# A Minibinder Interface with a Bacterial Aminotransferase

The target was the probable branched-chain-amino-acid aminotransferase of Granulibacter bethesdensis.

Target sequence: MERGTLYSGRAHAMTQPVCWINGQVLPLSEARLSPMDRGAMLGDGVFETILMRHGRLIWAGDHLRRLREGAQVLSIPVPMEEKVMRSGLIALAGAAGLTDAALRLTLTRGEAAKRGIWPPGEPVRPVLYATIAAKAADTLVLPSVRVAVCATTRRNADSPLSRIKSLAYGDAILARQEAERRGAQDAVLLNTRGDVACASAGNVFIGLANGAWVTPALECGILPGLTRARLIPLLKAREEIVSVETLRHASRLLIVNSLGCTMAASIMDGNGESLLATELPFDTDLLYRCMN

Starting minibinder sequence: GSFYALEYEGYRFILYEDEDGDISVFVFDTDEKVKDALKKIASKLLSKNPDKDVIFIEVSKNEEYYNGFVKKSKFVKL

This is the structural model for those sequences.
Amino acid sequence: MERGTLYSGRAHAMTQPVCWINGQVLPLSEARLSPMDRGAMLGDGVFETILMRHGRLIWAGDHLRRLREGAQVLSIPVPMEEKVMRSGLIALAGAAGLTDAALRLTLTRGEAAKRGIWPPGEPVRPVLYATIAAKAADTLVLPSVRVAVCATTRRNADSPLSRIKSLAYGDAILARQEAERRGAQDAVLLNTRGDVACASAGNVFIGLANGAWVTPALECGILPGLTRARLIPLLKAREEIVSVETLRHASRLLIVNSLGCTMAASIMDGNGESLLATELPFDTDLLYRCMN
Amino acid sequence: GSFYALEYEGYRFILYEDEDGDISVFVFDTDEKVKDALKKIASKLLSKNPDKDVIFIEVSKNEEYYNGFVKKSKFVKL
Repeated sequence: MERGTLYSGRAHAMTQPVCWINGQVLPLSEARLSPMDRGAMLGDGVFETILMRHGRLIWAGDHLRRLREGAQVLSIPVPMEEKVMRSGLIALAGAAGLTDAALRLTLTRGEAAKRGIWPPGEPVRPVLYATIAAKAADTLVLPSVRVAVCATTRRNADSPLSRIKSLAYGDAILARQEAERRGAQDAVLLNTRGDVACASAGNVFIGLANGAWVTPALECGILPGLTRARLIPLLKAREEIVSVETLRHASRLLIVNSLGCTMAASIMDGNGESLLATELPFDTDLLYRCMN
Repeated sequence: GSFYALEYEGYRFILYEDEDGDISVFVFDTDEKVKDALKKIASKLLSKNPDKDVIFIEVSKNEEYYNGFVKKSKFVKL
């Protein structure tokens, strides 16, 4: 039976009908973003996806620090203090009636005062807003997926935008669309130098035949993932430049982000497909913990 | 963190104490007179915890939102 009418929401949590925008929690139906907002017009912004488990925002401090760092790269003023942002996210979750959730926090430069890409004109009034979707506490391990090595686009190893969580997600979307056309559920992107970079919305760890783990180094043009940082010591992973050949001979491929992890069941590259071991080598409850 | 429900000077609030001891006050009634109540709440909370922050977050006046907080809250007095 075809499930096309539900394919956008079939396996995904639905956004709740409440949001936090510019310091206020209100019904999503009442939220307004300007048509002149540079986030919508140019992708001129950054975001964070934050896991809530048992009422606690997982790694909130690190998420909000990374948001500020990304804003600094784009020279976007952050319009409120970290403690206020954290409080707003808690208020949002409470209004939604959720203790287990995925929260998405977005910062844009706000309305353009002038047309064009730069300068934006003054005054600059950044927009900060969040949405929330339910996420059951026991969904940190996602079903294994087929993964395609992306051929249609690459991650720019030379751009500072590859090391921040910008709104400019077109390459990830193209990669996921290519994967879908090939019968896969995710893609591995190479960088502009031809080396392994990341999945469409996560960092990758490659399990070698000898049992060792490697993950692409930051100079490969990848997001410095918060899950990645914590998983490196758990797996004793080496950070290095990972070739396509190494990926092609991998025994395991692990994809991680702030909401969970999955082991790839296979890698598709060109006309070939290699099967992978799918047993998860760590306890997700030890990884996804609130440490304060 | 822990949630508490507070009624003070005719207004409804939800207090949330985080792991660091900072207090968030969720404000559902936003008429112009609520500012006086907020100042008193902040003063009393800071007198008990002078090295912590008190943060105010406006929440739309929606009974479902407030009731959702109350279900996980203990009622308290200042």

Every complex described here was a computer model, and every binding outcome was predicted from such models rather than measured.

## The second helix and the strands

Assuming the binder acquired tyrosine in place of Phe69, its complex with the target was predicted to be far less stable. From the binder's second helix, Phe69 had rested against the target's Ala91, Gly94 and Ala95, whereas the mutant could not be placed on the target with confidence. These small helical residues probably offered a close, nonpolar seat for a ring, with neither room nor a partner for an added hydroxyl. The starting design remained the running best.

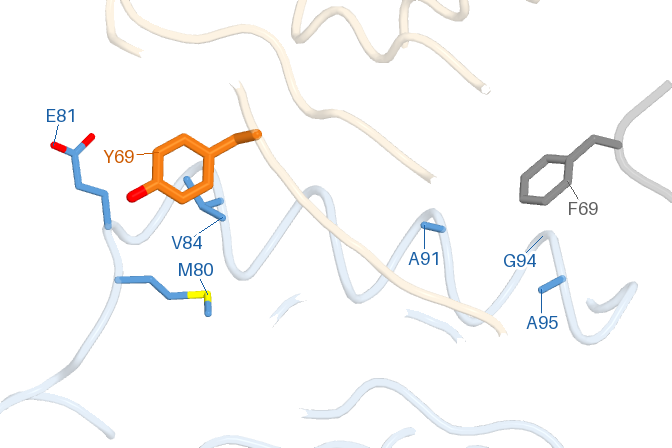
Tyrosine (orange) in place of Phe69 (gray), overlaid on the earlier pose, with target residues including Ala91, Gly94 and Ala95 in blue. The close-ups each come from a single predicted structure, whose polar contacts are dashed; only those that persist from model to model count as bonds in the text.

What tryptophan in place of Phe3 and proline in place of Glu58 together produced was tighter predicted binding. On the first strand, Trp3 lay against target Ile90, as phenylalanine had. On the fourth, Pro58 gave up glutamate's hydrogen bond to target Gln24 but kept both the packing against that residue and the backbone hydrogen bond with target Val25. A larger ring may have covered Ile90 better, or proline may have stiffened the backbone in a suitable shape, but the two effects could not be separated. This mutant became the running best.

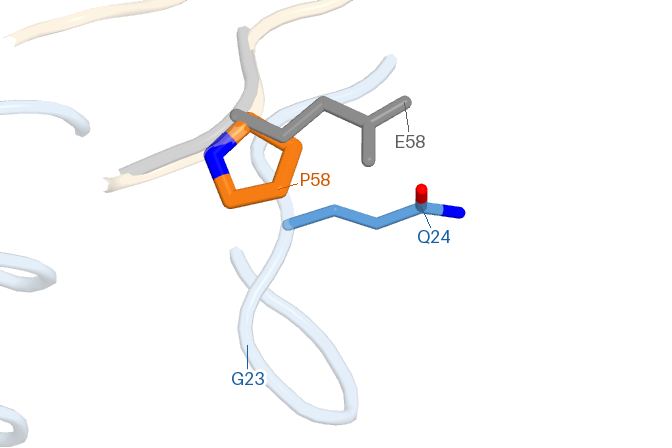
Proline in place of Glu58, beside target Gly23 and Gln24.

The expected effect of serine in place of Ile55 was much weaker binding. This fourth-strand isoleucine had packed against target Lys83 and Val84, and with serine no reliable binding arrangement emerged. A short polar side chain was presumably a poor cover for valine and the hydrocarbon stem of lysine. Ile55 was kept.

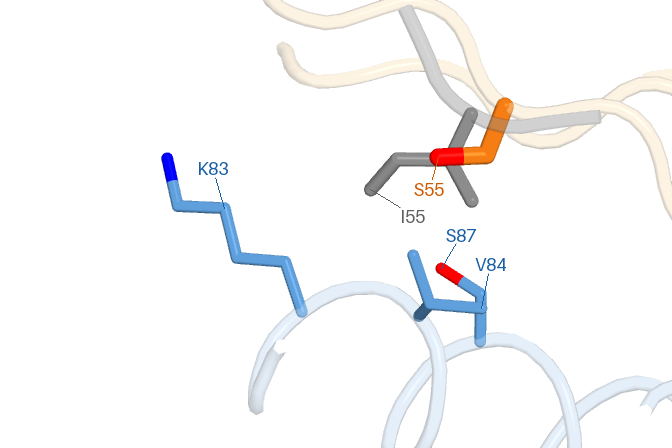
Serine in place of Ile55, near target Lys83, Val84 and Ser87.

With valine in place of Ile55 and isoleucine in place of Ser60, the complex was computed to be far less stable. Val55 touched target Val84 and Ser87 but no longer Lys83, which also lost its packing with binder Asp22. In the loop after the fourth strand, Ile60 preserved serine's backbone hydrogen bond with target Val25 and its contact with Leu26, and reached Pro27 as well; binder Pro58 newly touched target Gly23. Uncovering Lys83 may have outweighed these additions, although either mutation could have been responsible. Both were discarded.

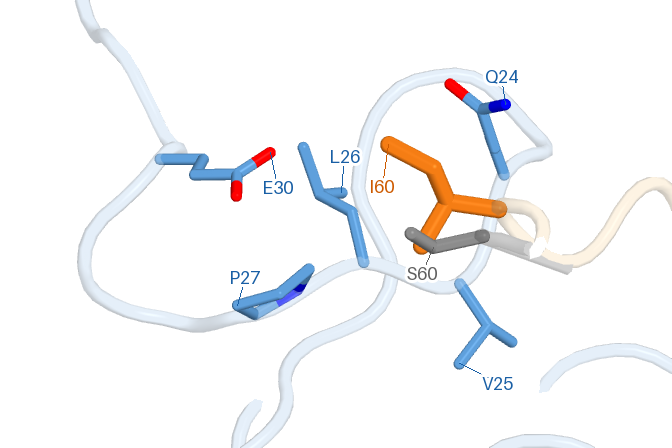
Isoleucine in place of Ser60, alongside target Val25, Leu26 and Pro27.

## Along the target helix, from Ile90 to the adjoining loop

Tyrosine in place of Phe26 produced much weaker binding in the model. Phe26, on the third strand, had spanned target Ile90 and Ala91, but tyrosine met only Ala91. Binder Ile57 also lost target Ala91, and binder Ser60 lost target Leu26. A new hydrogen bond from Ser60 to the target's Val25 backbone and a contact between binder Tyr65 and target Pro27 did not compensate. The hydroxyl seemed to disturb a nonpolar fit, and the running best stood.

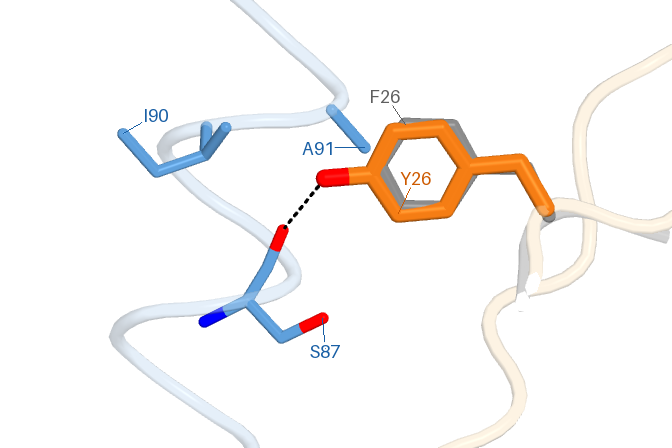
Tyrosine in place of Phe26, facing target Ser87, Ile90 and Ala91.

The predicted effect of isoleucine in place of Lys72 was that binding became far weaker. The lysine, on the second helix, had only grazed target Gly94. Isoleucine settled against the target loop at Gly97, Leu98 and Thr99, and the binder shifted. Its Trp3 and Tyr16 formed hydrogen bonds to the backbone of target Gly55, and Trp3 reached target Gly94, but its Asp22, Ile55 and Ile57 lost their packing with target Lys83, Val84 and Ala91, respectively. The new hydrophobic contact may have drawn the binder out of a better seat. The mutation was dropped.

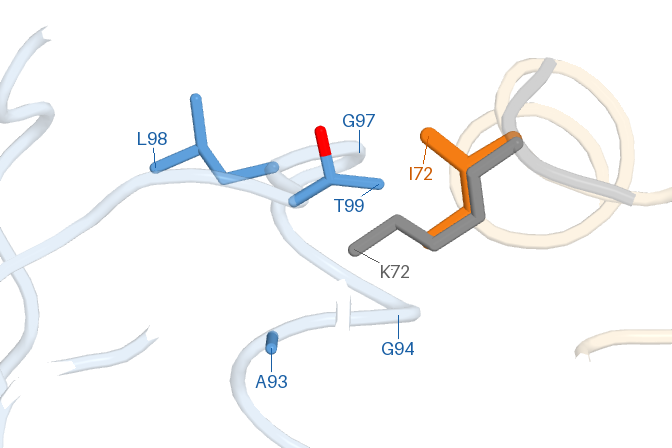
Isoleucine in place of Lys72 near target Gly97, Leu98 and Thr99, with the old binder overlaid on the new pose.

Given arginine in place of Phe26, the complex was expected to be much less stable. The ring's contacts with target Ile90 and Ala91 gave way to a model with no dependable placement of the binder. Burying a charge against nonpolar side chains is costly, and this result, like that for tyrosine, suggested that the site tolerated polar groups poorly. Phe26 stayed.

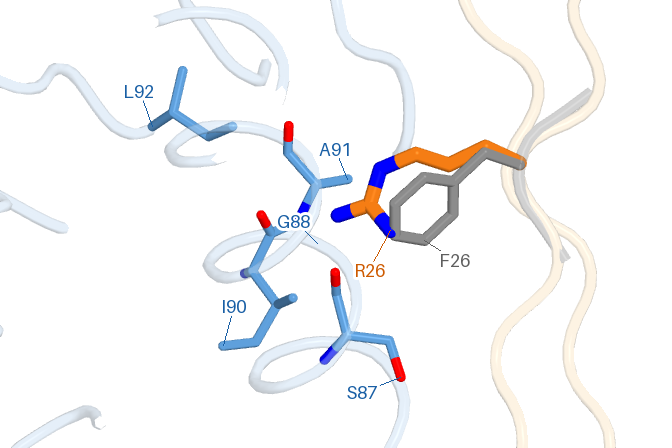
Arginine in place of Phe26, overlaid on the earlier pose beside target Ser87, Ile90 and Ala91.

## Around target Lys83 and the binder's fourth strand

What glutamine in place of Asp22 and methionine in place of Val59 produced was far weaker predicted binding. Asp22, on the third strand, had packed against target Lys83 and formed a salt bridge with it; neutral glutamine merely brushed Lys83 and Ser87. Met59 kept the loop's contact with target Val25, but binder Phe26, Ile57 and Tyr65 parted from target Ile90, Ala91 and Ala95, respectively. The missing charge, the longer loop side chain or both could have loosened the fit along the helix. Neither mutation was retained.

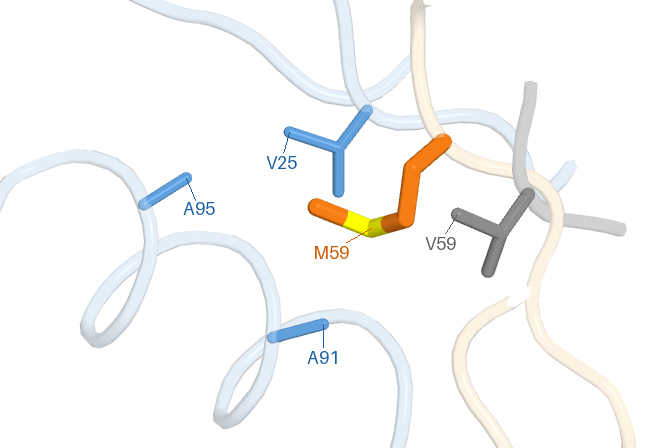
Methionine in place of Val59, with target Val25, Ala91 and Ala95.

The modelled effect of arginine in place of both Asp53 and Lys72 was stronger binding. On the fourth strand, Arg53 exchanged aspartate's salt bridge to target Lys83 for one to target Glu81, while Lys83 gained binder Asp18 and Asp20 as partners. Arg72 only skimmed target Gly94 and the loop from Gly97 to Thr99. The broader pairing of charges offered a plausible explanation, although neither mutation was tested alone. Both entered the running best, joining Trp3 and Pro58.

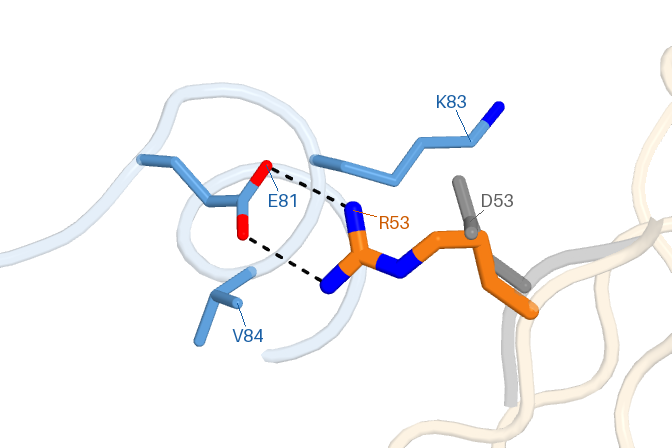
Arginine in place of Asp53, near target Glu81, Lys83 and Val84.

Assuming the binder took leucine in place of Ile57 and histidine in place of Phe69, the complex was predicted to be far less stable. Ile57 had lain against target Ser87 and Ala91, and Phe69 against Ala91, Gly94 and Ala95; the mutant's position on the target was uncertain. Altered branching and a more polar ring both bore on the surface around Ala91, and either might have spoiled the fit. The running best was unchanged.

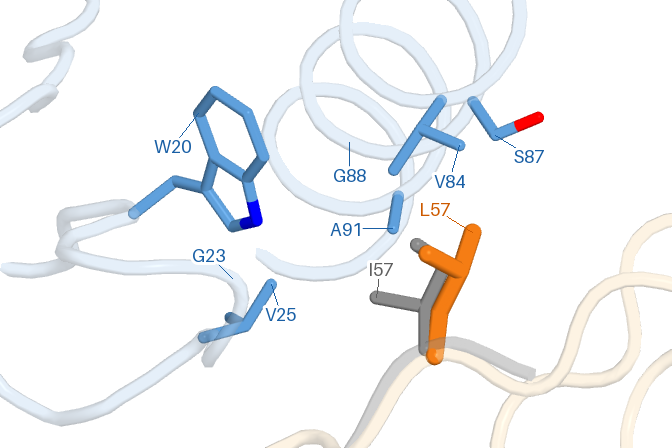
Leucine in place of Ile57, overlaid on the earlier pose near target Ser87, Gly88 and Ala91.

Leucine in place of Ile55, combined with arginine in place of Tyr65, produced much weaker computed binding. Ile55 had covered target Lys83 and Val84, while Tyr65, on the second helix, had bridged target Val18 and Ala95. No convincing complex was found for the mutant. Leucine generally suits a strand less well than isoleucine, and arginine brought charge to a nonpolar patch, but their shares in the loss were unknown. Both were set aside.

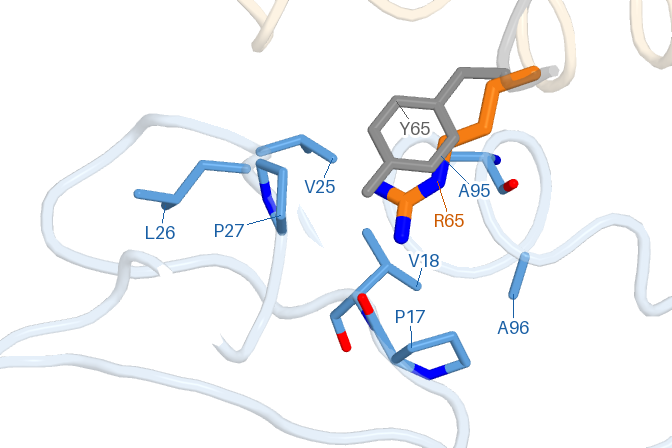
Arginine in place of Tyr65, overlaid on the earlier pose near target Val18, Pro27 and Ala95.

The expected effect of valine in place of Ile57 was that binding became neither appreciably stronger nor weaker. Valine maintained the contacts with target Ser87 and Ala91, and binder Ser60 gained a hydrogen bond to the backbone of target Val25. A smaller β-branched side chain apparently sufficed here. With no clear gain, the running best kept Ile57.

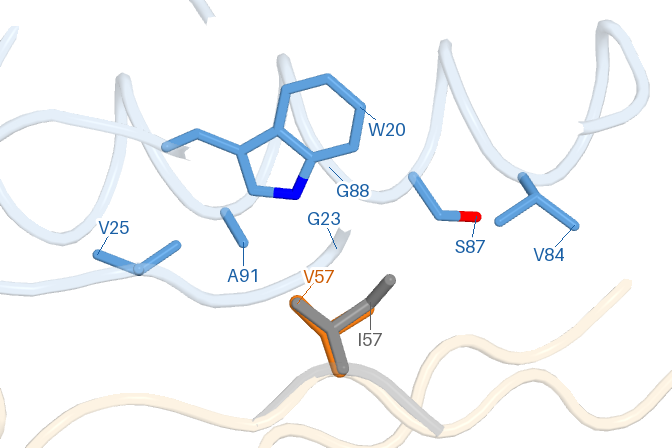
Valine in place of Ile57, facing target Ser87, Gly88 and Ala91.

## The target's N-terminal loop and the neighbouring nonpolar surface

With asparagine in place of Gly68, the complex was predicted to be more stable. Glycine, on the second helix, had scarcely reached target Gly94. Asparagine formed hydrogen bonds with target Thr15 and the backbone of Ala95, and rested against Gly97. Nearby, binder Glu64 and Tyr65 gained hydrogen bonds to the backbone of target Gln16, against which Tyr65 also packed. The amide appeared to fill a vacant site with polar partners, linking the target's N-terminal loop to the end of its helix. This mutant became the running best.

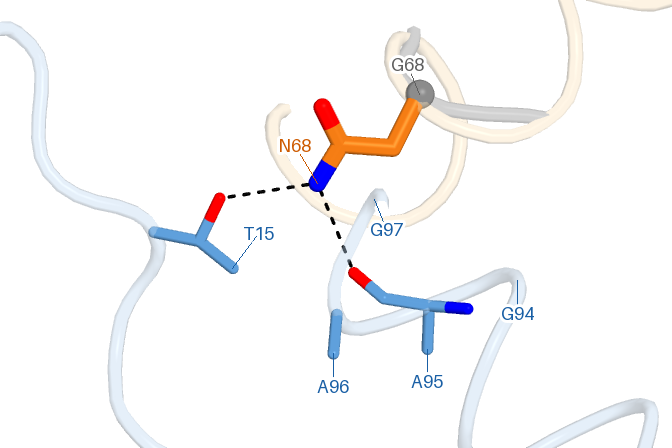
Asparagine in place of Gly68, among target Thr15, Ala95 and Gly97.

What histidine in place of Glu64 produced was essentially unaltered predicted binding. The glutamate, also on the second helix, had touched target Thr15 and bonded to the backbone of Thr15 and Gln16. Histidine made no lasting contact, and binder Tyr65 lost its packing with target Gln16 and its hydrogen bonds to the backbone of Gln16 and Pro17. These interactions seemed to be worth little, perhaps because water could replace them, which hinted that Asn68 had helped more directly. Glu64 was retained.

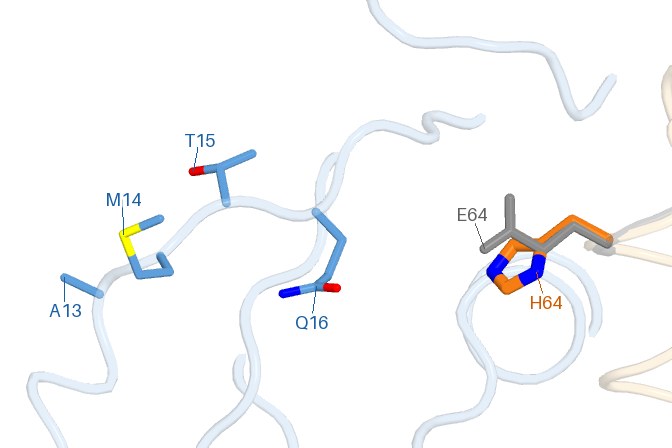
Histidine in place of Glu64, beside the target loop from Ala13 to Gln16.

The computed effect of tryptophan in place of Tyr16 and proline in place of Phe26 was weaker binding. On the second strand, Trp16 preserved tyrosine's contact with target Ile90, but Pro26 lost the ring's hold on Ile90 and Ala91 and found no steady substitute. Proline also lacks the backbone hydrogen used in strand pairing, making it the likelier cause, though an unproven one. The contacts did not explain why this setback was milder than those with tyrosine or arginine at position 26. Neither mutation was carried forward.

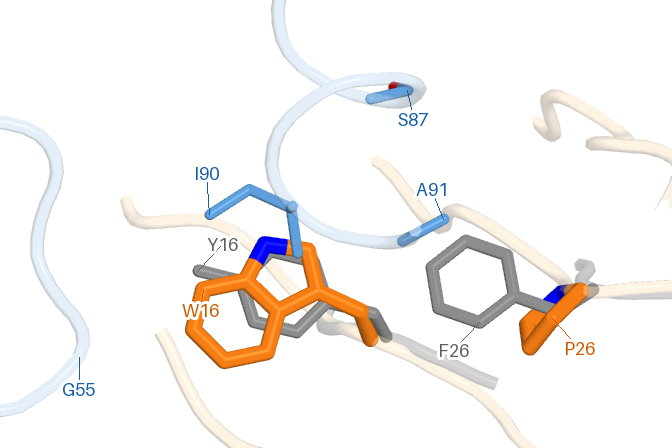
Proline in place of Phe26 and tryptophan in place of Tyr16, with target Gly55, Ser87, Ile90 and Ala91.

Assuming the binder acquired tryptophan in place of Val59, the complex was expected to be far less stable. Val59 had packed against target Val25, between binder residues 58 and 60, which bonded to that same residue's backbone. The mutant had no trustworthy bound position, possibly because the bulky indole kept the backbones apart. Val59 was kept.

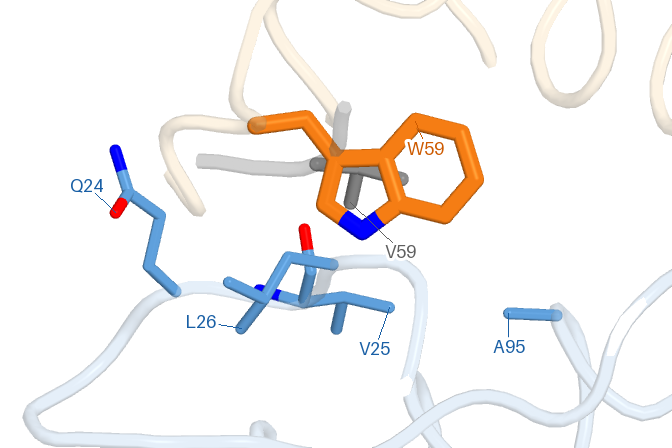
Tryptophan in place of Val59, near target Gln24, Val25, Leu26 and Ala95.

## The interface as a whole

The best design overall carried Trp3, Arg53, Pro58, Asn68 and Arg72. It was predicted to bind far better than the starting design, and its interface was modelled with confidence.

Final sequence: GSWYALEYEGYRFILYEDEDGDISVFVFDTDEKVKDALKKIASKLLSKNPDKRVIFIPVSKNEEYYNNFVKRSKFVKL

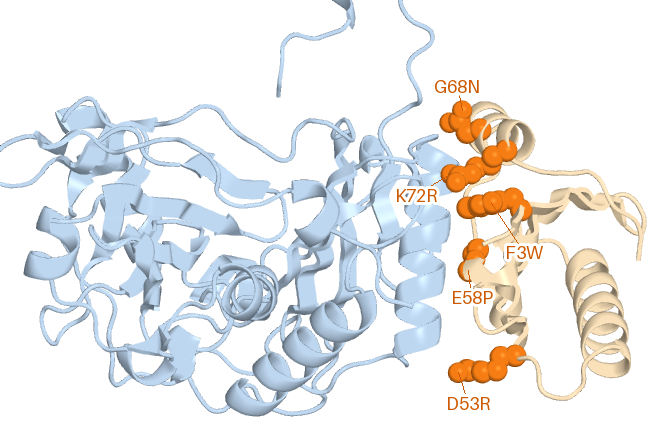
The whole final complex, with the target pale blue, the binder pale orange and the side chains that differ from the start as orange spheres.

The predictions favored a closely fitted nonpolar surface against the target helix from Lys83 to Ala95. On the binder, this meant phenylalanine at 26 and 69, isoleucine at 55, and isoleucine or valine at 57, accompanied by aromatic rings at 3, 16 and 65 and a hydrogen bond from Ser24 to target Ser87. Beside this surface, binder Pro58 and Ser60 paired with the backbone of target Val25, with a compact valine between them.

Around the edges, the models favored polar side chains with matching partners: aspartates at binder positions 18, 20 and 22 for target Lys83, arginine at 53 for target Glu81, and asparagine at 68 for target Thr15 and the Ala95 backbone. Binder position 72 fared best as a lightly touching lysine or arginine, and 64 accepted glutamate or histidine. The predictions argued against added hydroxyls at 26 or 69, positive charge at 26, a small polar residue at 55, great bulk at 59, and a hydrophobic residue at 72 that gained loop contacts at the expense of packing along the helix.